# Editing a nanobody against a DksA/TraR zinc finger protein

The target is a zinc finger DksA/TraR C4-type domain-containing protein from the Terrabacteria group.

Target sequence: MEATKISELRRALEQRQTEIQAEVDRMGDEIRSIGQDQGDEKGSLGNHFAEDGTNVTEAERLSTIGDDLREVLAQIEGAIGRLDDGTYGACQRCGKPINPERLEAFPYVAYDIDCQTILERENALRAGR

Starting nanobody, numbered sequentially along the chain: QVQLQESGGGLVQAGGSLRLSCAASEHLWDFIIMGWFRQAPGKEREFVAAITTIGDRTYYADSVKGRFTISRDNAKRTQYLQMSSLKPEDTAVYYCAAGNRPDYVDSPEEYKYWGQGTQVTVSS

Backbone model:
Amino acid sequence: MEATKISELRRALEQRQTEIQAEVDRMGDEIRSIGQDQGDEKGSLGNHFAEDGTNVTEAERLSTIGDDLREVLAQIEGAIGRLDDGTYGACQRCGKPINPERLEAFPYVAYDIDCQTILERENALRAGR
Amino acid sequence: QVQLQESGGGLVQAGGSLRLSCAASEHLWDFIIMGWFRQAPGKEREFVAAITTIGDRTYYADSVKGRFTISRDNAKRTQYLQMSSLKPEDTAVYYCAAGNRPDYVDSPEEYKYWGQGTQVTVSS
Repeated sequence: MEATKISELRRALEQRQTEIQAEVDRMGDEIRSIGQDQGDEKGSLGNHFAEDGTNVTEAERLSTIGDDLREVLAQIEGAIGRLDDGTYGACQRCGKPINPERLEAFPYVAYDIDCQTILERENALRAGR
Repeated sequence: QVQLQESGGGLVQAGGSLRLSCAASEHLWDFIIMGWFRQAPGKEREFVAAITTIGDRTYYADSVKGRFTISRDNAKRTQYLQMSSLKPEDTAVYYCAAGNRPDYVDSPEEYKYWGQGTQVTVSS
């Protein structure tokens, strides 16, 4: 991979990482604020915990979205690390080169498609028994 | 409440053009993959197009290649599907979707969040 392409890719990944991290932080603050409203409900007849069920549902929804974004962050951080270490483009399971067309489509992937399929099957069998 | 909102659907004659828009909430705009799917009556939801949020790589179903163009406007948190040379077979409800799994851009299972859909009807 040419140095100019590596630099452009790194910049795009870093920009995306910054944007997602900021959103995750903002959502964390929002969830914390909702949690403070909930913190007194067991100790009193709570106007503030019973005001409306949408606060609890919203906190749960934000938490789920936040978990998804953290997963995206982990993939991006891994890809940036591999660019830094000079290992970018090698499958992290089998060590073989990842198909360049796959990397163009999904620059953050750590595995070739065969290894990704194996890992997903292993996870499904572990969860699905 | 609404995380993805499609607009721009309608009735158009064969050979015509239409531009669909999908406004995304700030929470969903940070996802890796944005896509369009469609569903005709009595059929399964099928892939139309997708665009990555990193590198702006575009993907199209064979049935729409050369006629449809997907794009996005980062400042407006909006993706677009420009449809040209429309055919009666393009008649369907079109759905905007967002997902964070990178392996199968054309599989609905890769997309966690969906809009409510916008009807496109192409008359002969």

All structures and effects on binding described here come from computation, not experiment.

## CDR2 and the end of CDR3

What does Thr52→Arg do in the binder's CDR2?

Result: Predicted binding is weaker, so the starting nanobody remains the working design. Thr52 only grazes the target's Ala105. The mutant cannot be placed on the target reliably, so its contacts offer no explanation, though a long, charged arginine may be hard to fit where a small threonine sits.

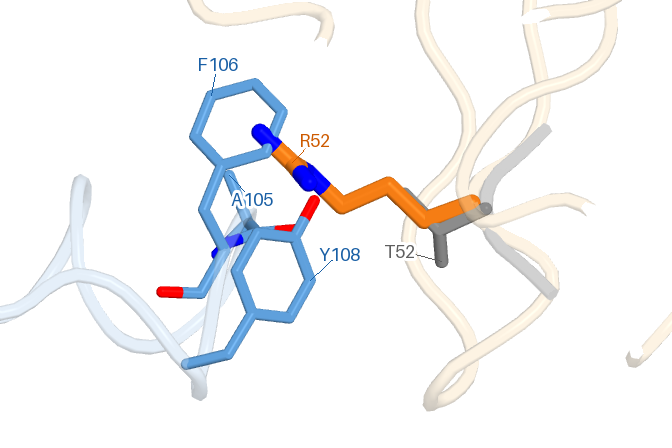
Thr52→Arg laid onto the working design's pose, with the old side chain gray, the new one orange and target residues Ala105, Phe106 and Tyr108 blue. Only one of the repeated predictions is pictured each time, with dashes for its possible hydrogen bonds; only those that persist from model to model count as bonds in the text.

How does Tyr113→Gln, at the end of CDR3, fare?

Result: The edit is predicted to diminish binding sharply. Tyr113 rests against the target's Ile65 and hydrogen-bonds to its Asp68, while the mutant's binding position is uncertain. Glutamine can also form hydrogen bonds, so the missing ring is the likelier problem.

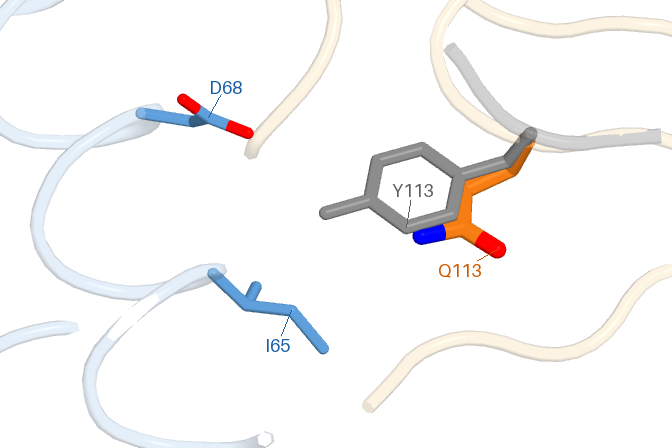
Tyr113→Gln laid onto the working design's pose, beside target residues Ile65 and Asp68.

What about Tyr113→Met?

Result: This mutant's predicted binding is weaker, and Tyr113 stays. Again no dependable model of the complex emerges. Methionine is hydrophobic, which should suit the target's Ile65, but it is flexible and offers neither a flat ring nor a hydrogen-bond donor for Asp68.

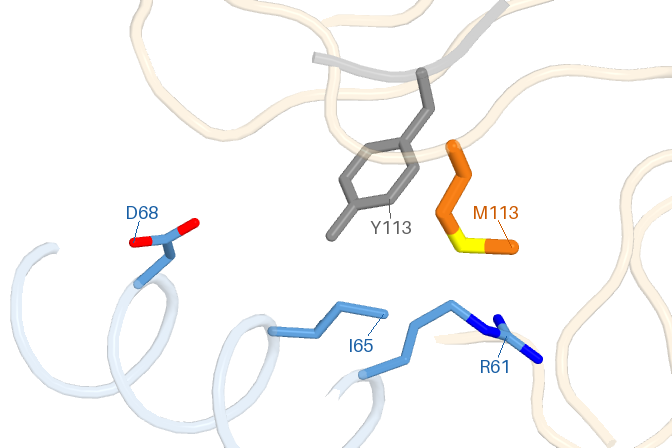
Tyr113→Met with target residues Arg61, Ile65 and Asp68.

What happens with Gly55→Thr in CDR2?

Result: Predicted binding is much stronger, and this mutant becomes the working design. Gly55 has no lasting contact with the target. Thr55 hydrogen-bonds to the backbone of the target's Glu104 and Ala105 and leans on Pro107. Nearby, the binder's Thr52 gains contact with target Phe106, while the binder's Ile54 leaves Pro107. With both a hydroxyl and a methyl group, threonine seems well matched to a spot where exposed backbone lies beside a nonpolar ring.

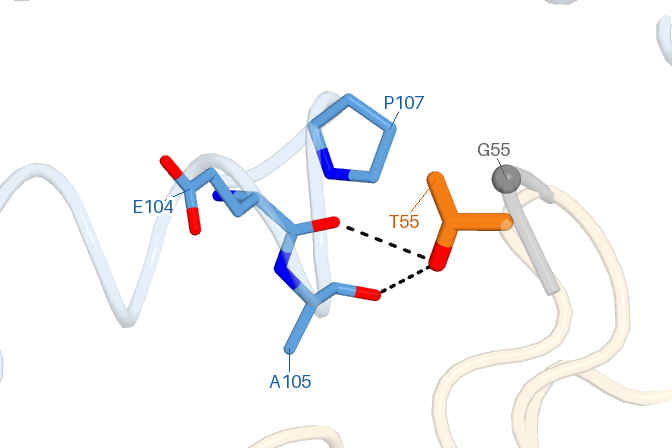
Gly55→Thr with target residues Glu104, Ala105 and Pro107.

What is the effect of Lys112→Ser in CDR3?

Result: Serine is predicted to diminish binding, so the lysine is kept. Lys112 lies against the target's Asp68 and forms a salt bridge with it, whereas Ser112 makes no consistent contact. The binder's Ile54 also loses touch with target Ile76. A short, neutral side chain probably lacks the reach and charge that Asp68 favors.

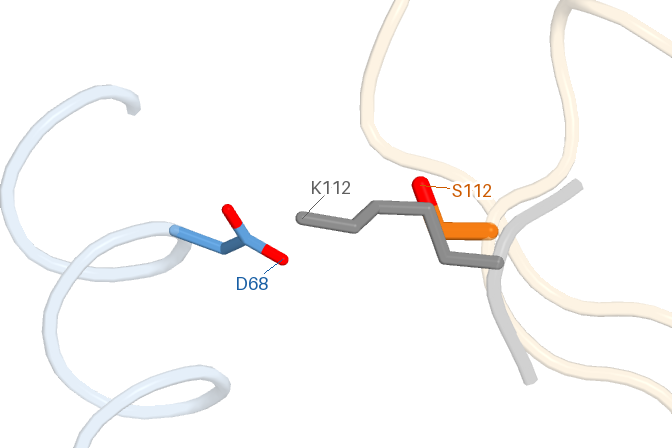
Lys112→Ser beside the target's Asp68.

## CDR1 and the middle of CDR3

How does the design respond to Phe31→Leu in CDR1?

Result: Predicted binding is about the same, and the working design keeps Phe31. Its ring sits against the target's Ile65, Asp68 and Leu69, while leucine only brushes the latter two. The binder's Asn100 gains a hydrogen bond to the backbone of target Asp68, which may offset the looser packing.

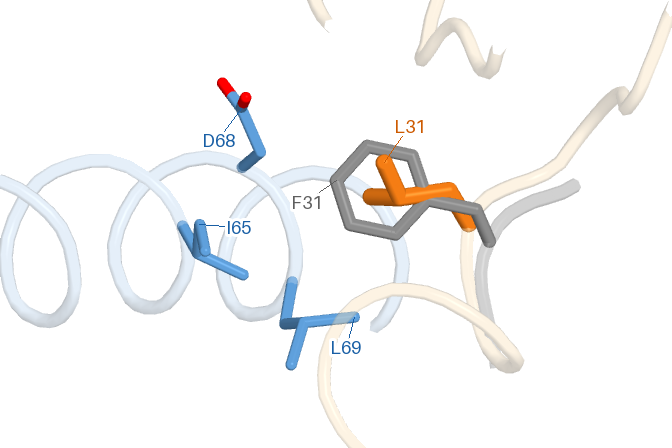
Phe31→Leu with target residues Ile65, Asp68 and Leu69.

What does Tyr104→Ser do in CDR3?

Result: With serine, predicted binding is weaker. In the working design Tyr104 hydrogen-bonds to the target's Thr117, but Ser104 finds no stable partner, presumably because its hydroxyl cannot reach as far. Other contacts shift both ways: for example, the binder's His27 meets target Ile65, while the binder's Thr55 loses its hydrogen bond to target Ala105. The cost may therefore not be purely local.

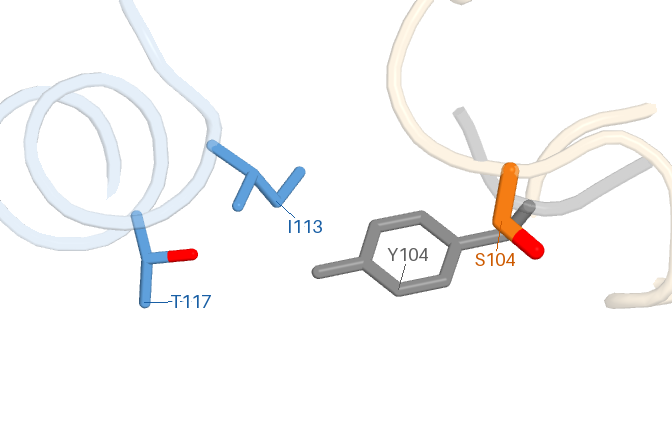
Tyr104→Ser with target residues Ile113 and Thr117.

What follows from His27→Thr in CDR1?

Result: The edit is predicted to diminish binding and is dropped. His27 hydrogen-bonds to the target's Glu23 and Glu30 and nestles against Glu23, Met27 and Leu62. Thr27 retains only the packing with Glu23 and Met27. CDR2 picks up contacts with target Ala105 and Pro107, but these apparently do not replace what the larger, polar histidine ring provides.

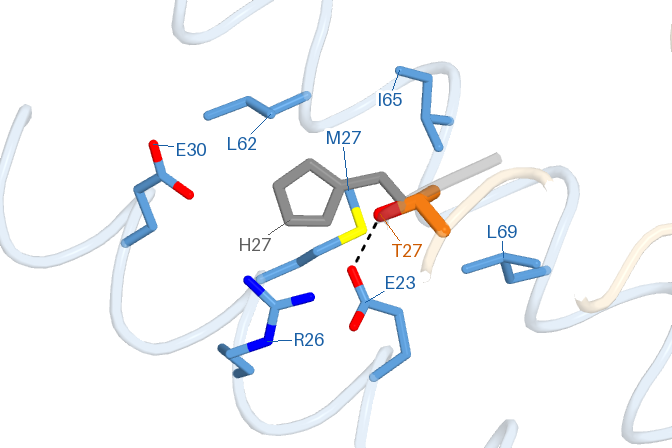
His27→Thr among target residues including Glu23, Met27, Glu30 and Leu62.

How does Phe31→Trp fare in the same loop?

Result: Predicted binding is much weaker. Trp31 gains a backbone hydrogen bond with the target's Arg16 and still touches Asp68, but gives up phenylalanine's contacts with Ile65 and Leu69. The binder's Asp30 and Ile54 also part from target Ile20 and Ile76, respectively. Since leucine loses packing here at no clear cost, the likelier trouble is tryptophan's bulk disturbing the surrounding fit.

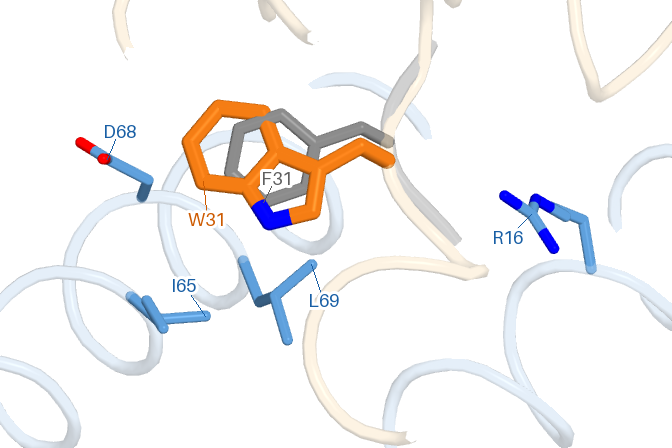
Phe31→Trp with target residues Arg16, Ile65, Asp68 and Leu69.

What if CDR3 carries Tyr104→Phe?

Result: Removing the hydroxyl is predicted to diminish binding, so Tyr104 stays. Phe104 settles against the target's Ile113 but cannot make tyrosine's hydrogen bond to Thr117. Together with the serine mutant, this suggests that the position needs both the hydroxyl and the ring that holds it out toward the target.

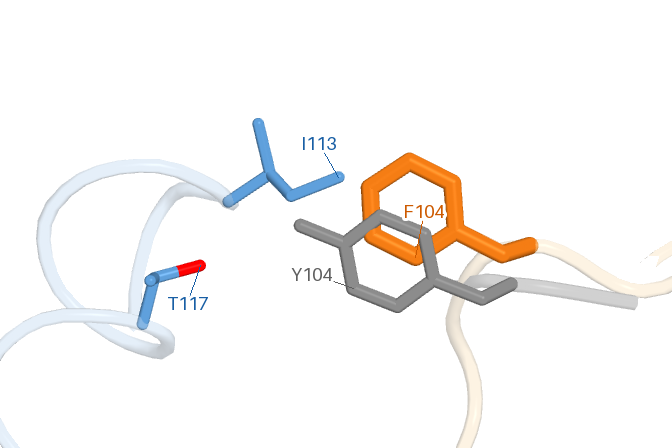
Tyr104→Phe with target residues Ile113 and Thr117.

What is the effect of Ile32→Arg in CDR1?

Result: Predicted binding is far weaker, and the edit is set aside. Ile32 lies on a hydrophobic patch formed by the target's Val72 and Tyr108. The mutant has no trustworthy bound arrangement to inspect, but burying a charge against that patch would plausibly be costly.

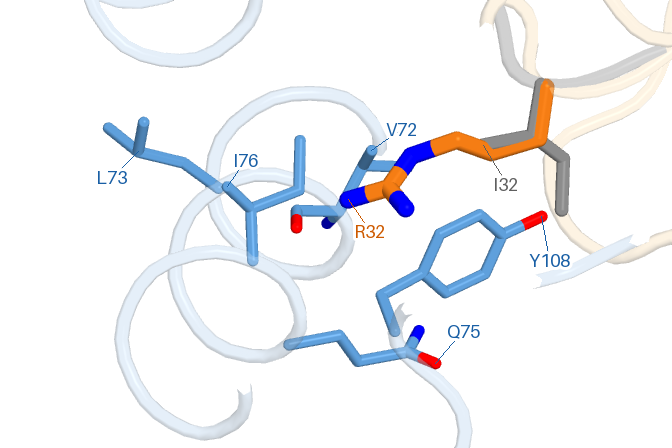
Ile32→Arg laid onto the working design's pose, near target residues including Val72, Ile76 and Tyr108.

## CDR2 beside the target's Glu104 and Ala105

What does Arg57→Ser do?

Result: This edit is predicted to diminish binding. Arg57 forms a salt bridge with the target's Glu104 and rests on Ala105, whereas Ser57 hardly reaches either. The binder's Thr52 and Tyr59 gain contact with Ala105, and its Ile54 with target Pro107, yet this packing seems not to make up for the lost charge pair.

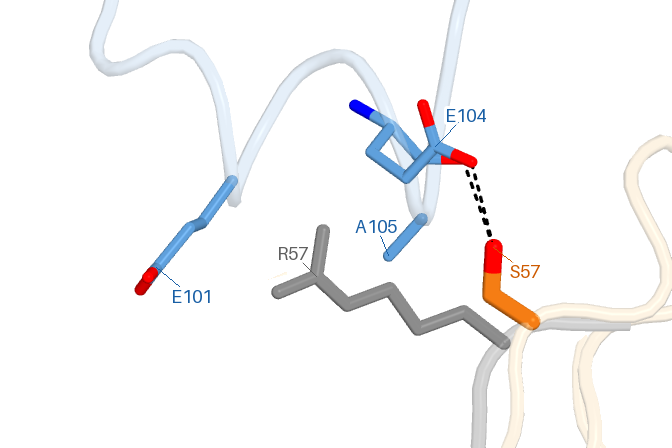
Arg57→Ser with target residues Glu101, Glu104 and Ala105.

And Thr55→Ser?

Result: Predicted binding is weaker, so the working design keeps Thr55. Serine preserves the hydrogen bonds to the backbone of the target's Glu104 and Ala105 but loses the contact with Pro107, which the binder's Ile54 takes up. Threonine's methyl group thus appears to matter, either by covering the proline or by steadying the hydroxyl.

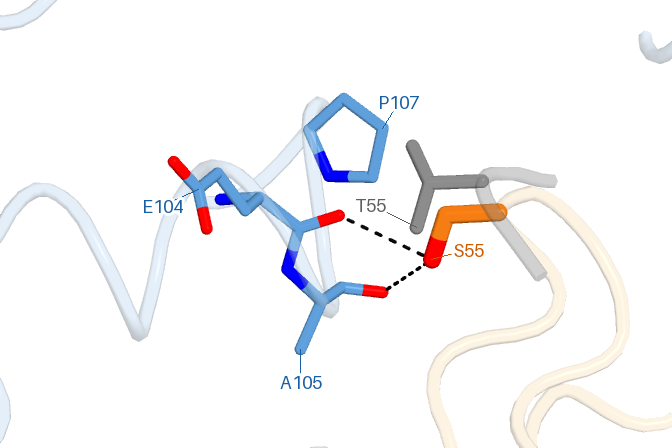
Thr55→Ser with target residues Glu104, Ala105 and Pro107.

## The rings at CDR3 positions 113 and 102

How does the design respond to Tyr113→Phe?

Result: Predicted binding is essentially unchanged, and tyrosine is retained. Phe113 still lies against the target's Ile65 but lacks the hydrogen bond to Asp68. Packing elsewhere is reshuffled, with the binder's Val2 reaching Ile65 and its Phe31 leaving Asp68, among other shifts. Set beside glutamine and methionine, this suggests that the ring matters more here than the hydroxyl, whereas position 104 appears to need both.

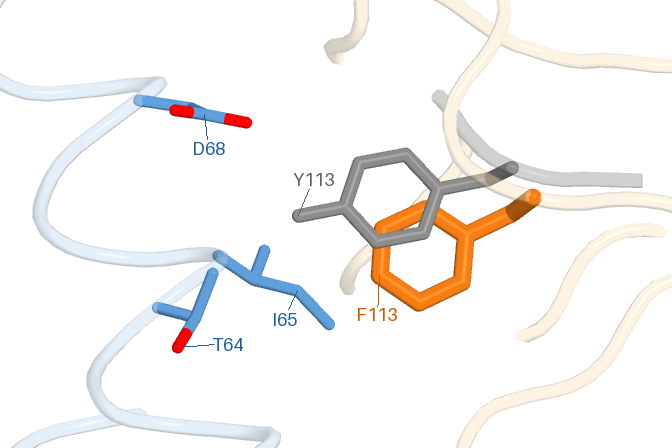
Tyr113→Phe with target residues Thr64, Ile65 and Asp68.

What about Tyr113→Trp?

Result: Tryptophan is predicted to diminish binding greatly. It spreads over the target's Arg61, Thr64 and Ile65 and makes no hydrogen bond to Asp68. Phenylalanine does without that bond too, so the local contacts do not explain the drop. The larger ring may shift the binder, whose Asp103 now lies near the like-charged target Glu120, although a similar repulsion between binder Arg77 and target Arg26 disappears.

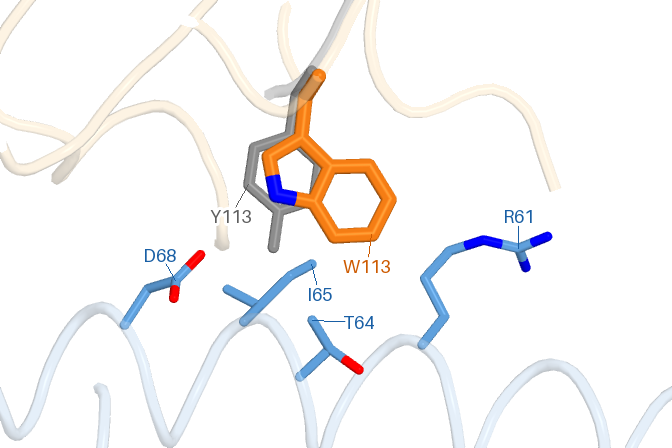
Tyr113→Trp with target residues Arg61, Thr64, Ile65 and Asp68.

What happens with Pro102→Leu?

Result: The mutant's predicted binding is much weaker, and proline stays. Pro102 fits against Phe106, Tyr108 and Val109 in a target loop, while the leucine mutant cannot be positioned with any certainty. Leucine is also hydrophobic, so proline's compact shape, or the restraint it puts on the CDR3 backbone, is probably what counts.

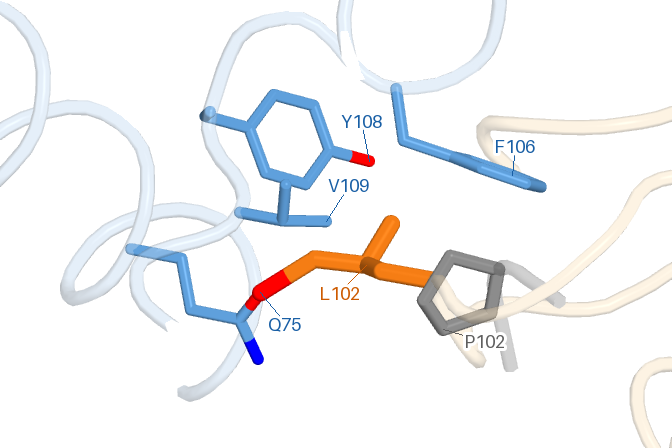
Pro102→Leu with target residues Gln75, Phe106, Tyr108 and Val109.

## CDR1 against the target's helices

What does Asp30→Leu do?

Result: The edit is predicted to boost binding and joins Thr55 in the working design. Asp30 has a salt bridge and a backbone hydrogen bond with the target's Arg16 and touches Ile20, but it also sits near the negative Glu19 and Glu23. Leu30 gives up those bonds and lies along Glu19, Ile20 and Glu23. Among other shifts, the binder's His27 gains contact with target Ile65 and loses some hydrogen bonding. Less repulsion and more nonpolar packing seem to outweigh the salt bridge.

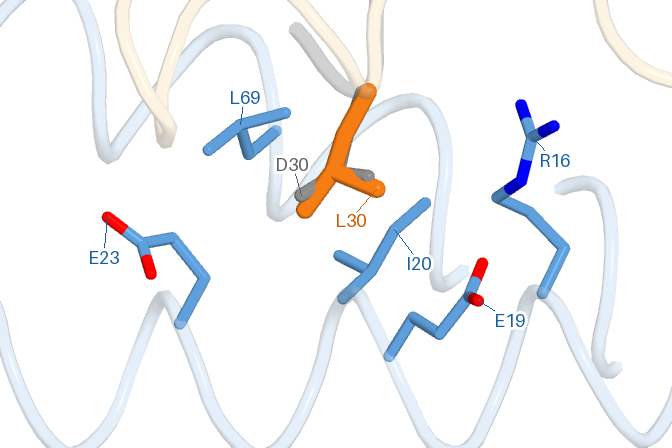
Asp30→Leu with target residues including Arg16, Glu19, Ile20 and Glu23.

How does Ile32→Phe fare?

Result: Predicted binding is stronger, and the edit is carried forward. Ile32 touches the target's Val72, Phe106 and Tyr108. Phe32 keeps Val72 and Tyr108, leaves Phe106 and extends to Gln75 and Ile76. Elsewhere, the binder's Leu30 gains a backbone hydrogen bond with target Arg16, and its Gln3 meets target Ile65 as its Phe31 loses that contact. Given the arginine mutant, the patch appears to welcome a larger side chain when it is nonpolar.

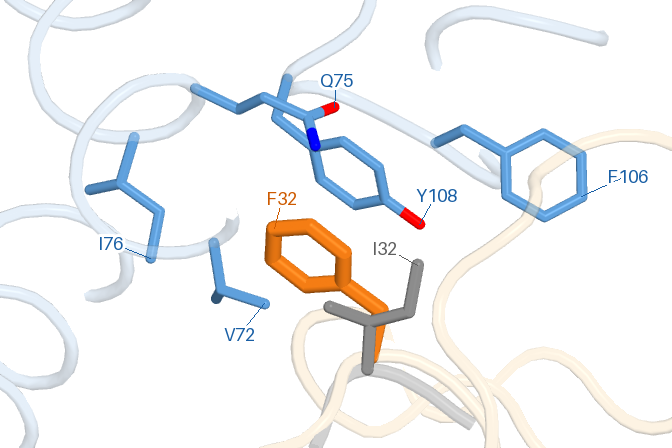
Ile32→Phe with target residues Val72, Gln75, Ile76, Phe106 and Tyr108.

## The whole interface

The best design combines Gly55→Thr, Asp30→Leu and Ile32→Phe. Its predicted binding is much stronger than the starting nanobody's, and its interface is modelled with confidence.

Final sequence: QVQLQESGGGLVQAGGSLRLSCAASEHLWLFFIMGWFRQAPGKEREFVAAITTITDRTYYADSVKGRFTISRDNAKRTQYLQMSSLKPEDTAVYYCAAGNRPDYVDSPEEYKYWGQGTQVTVSS

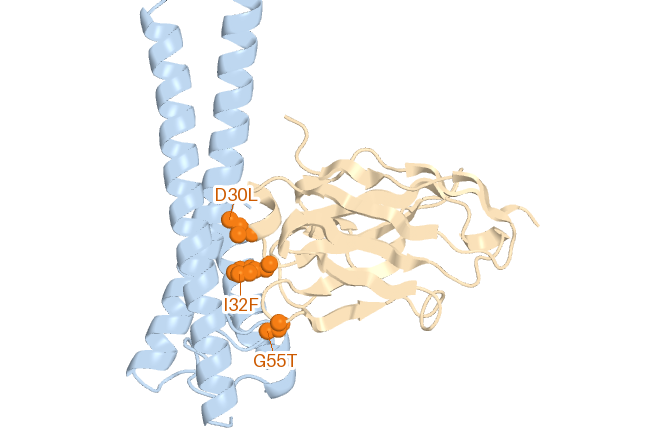
The final complex, with the target pale blue, the binder pale orange and side chains that differ from the start as orange spheres.

What does this target want from a binder?

Along the target's helices, the predictions favor nonpolar side chains of the proper size: leucine at binder position 30, phenylalanine at 32, phenylalanine or leucine at 31, and tyrosine or phenylalanine at 113. Around the target loop from Phe106 to Val109, they favor proline at binder position 102 and threonine at 55, which pairs hydrogen bonds to the target backbone with packing.

They also favor polar side chains long enough to reach their partners: the binder's His27, Arg57 and Lys112 facing the target's Glu23, Glu104 and Asp68, respectively, and tyrosine over serine or phenylalanine at binder position 104.

The predictions argue against shortening those polar residues, and against tryptophan at 31 or 113, arginine at 32 or 52, leucine at 102, removing the ring at 113, and leaving an aspartate at 30 beside the target's glutamates.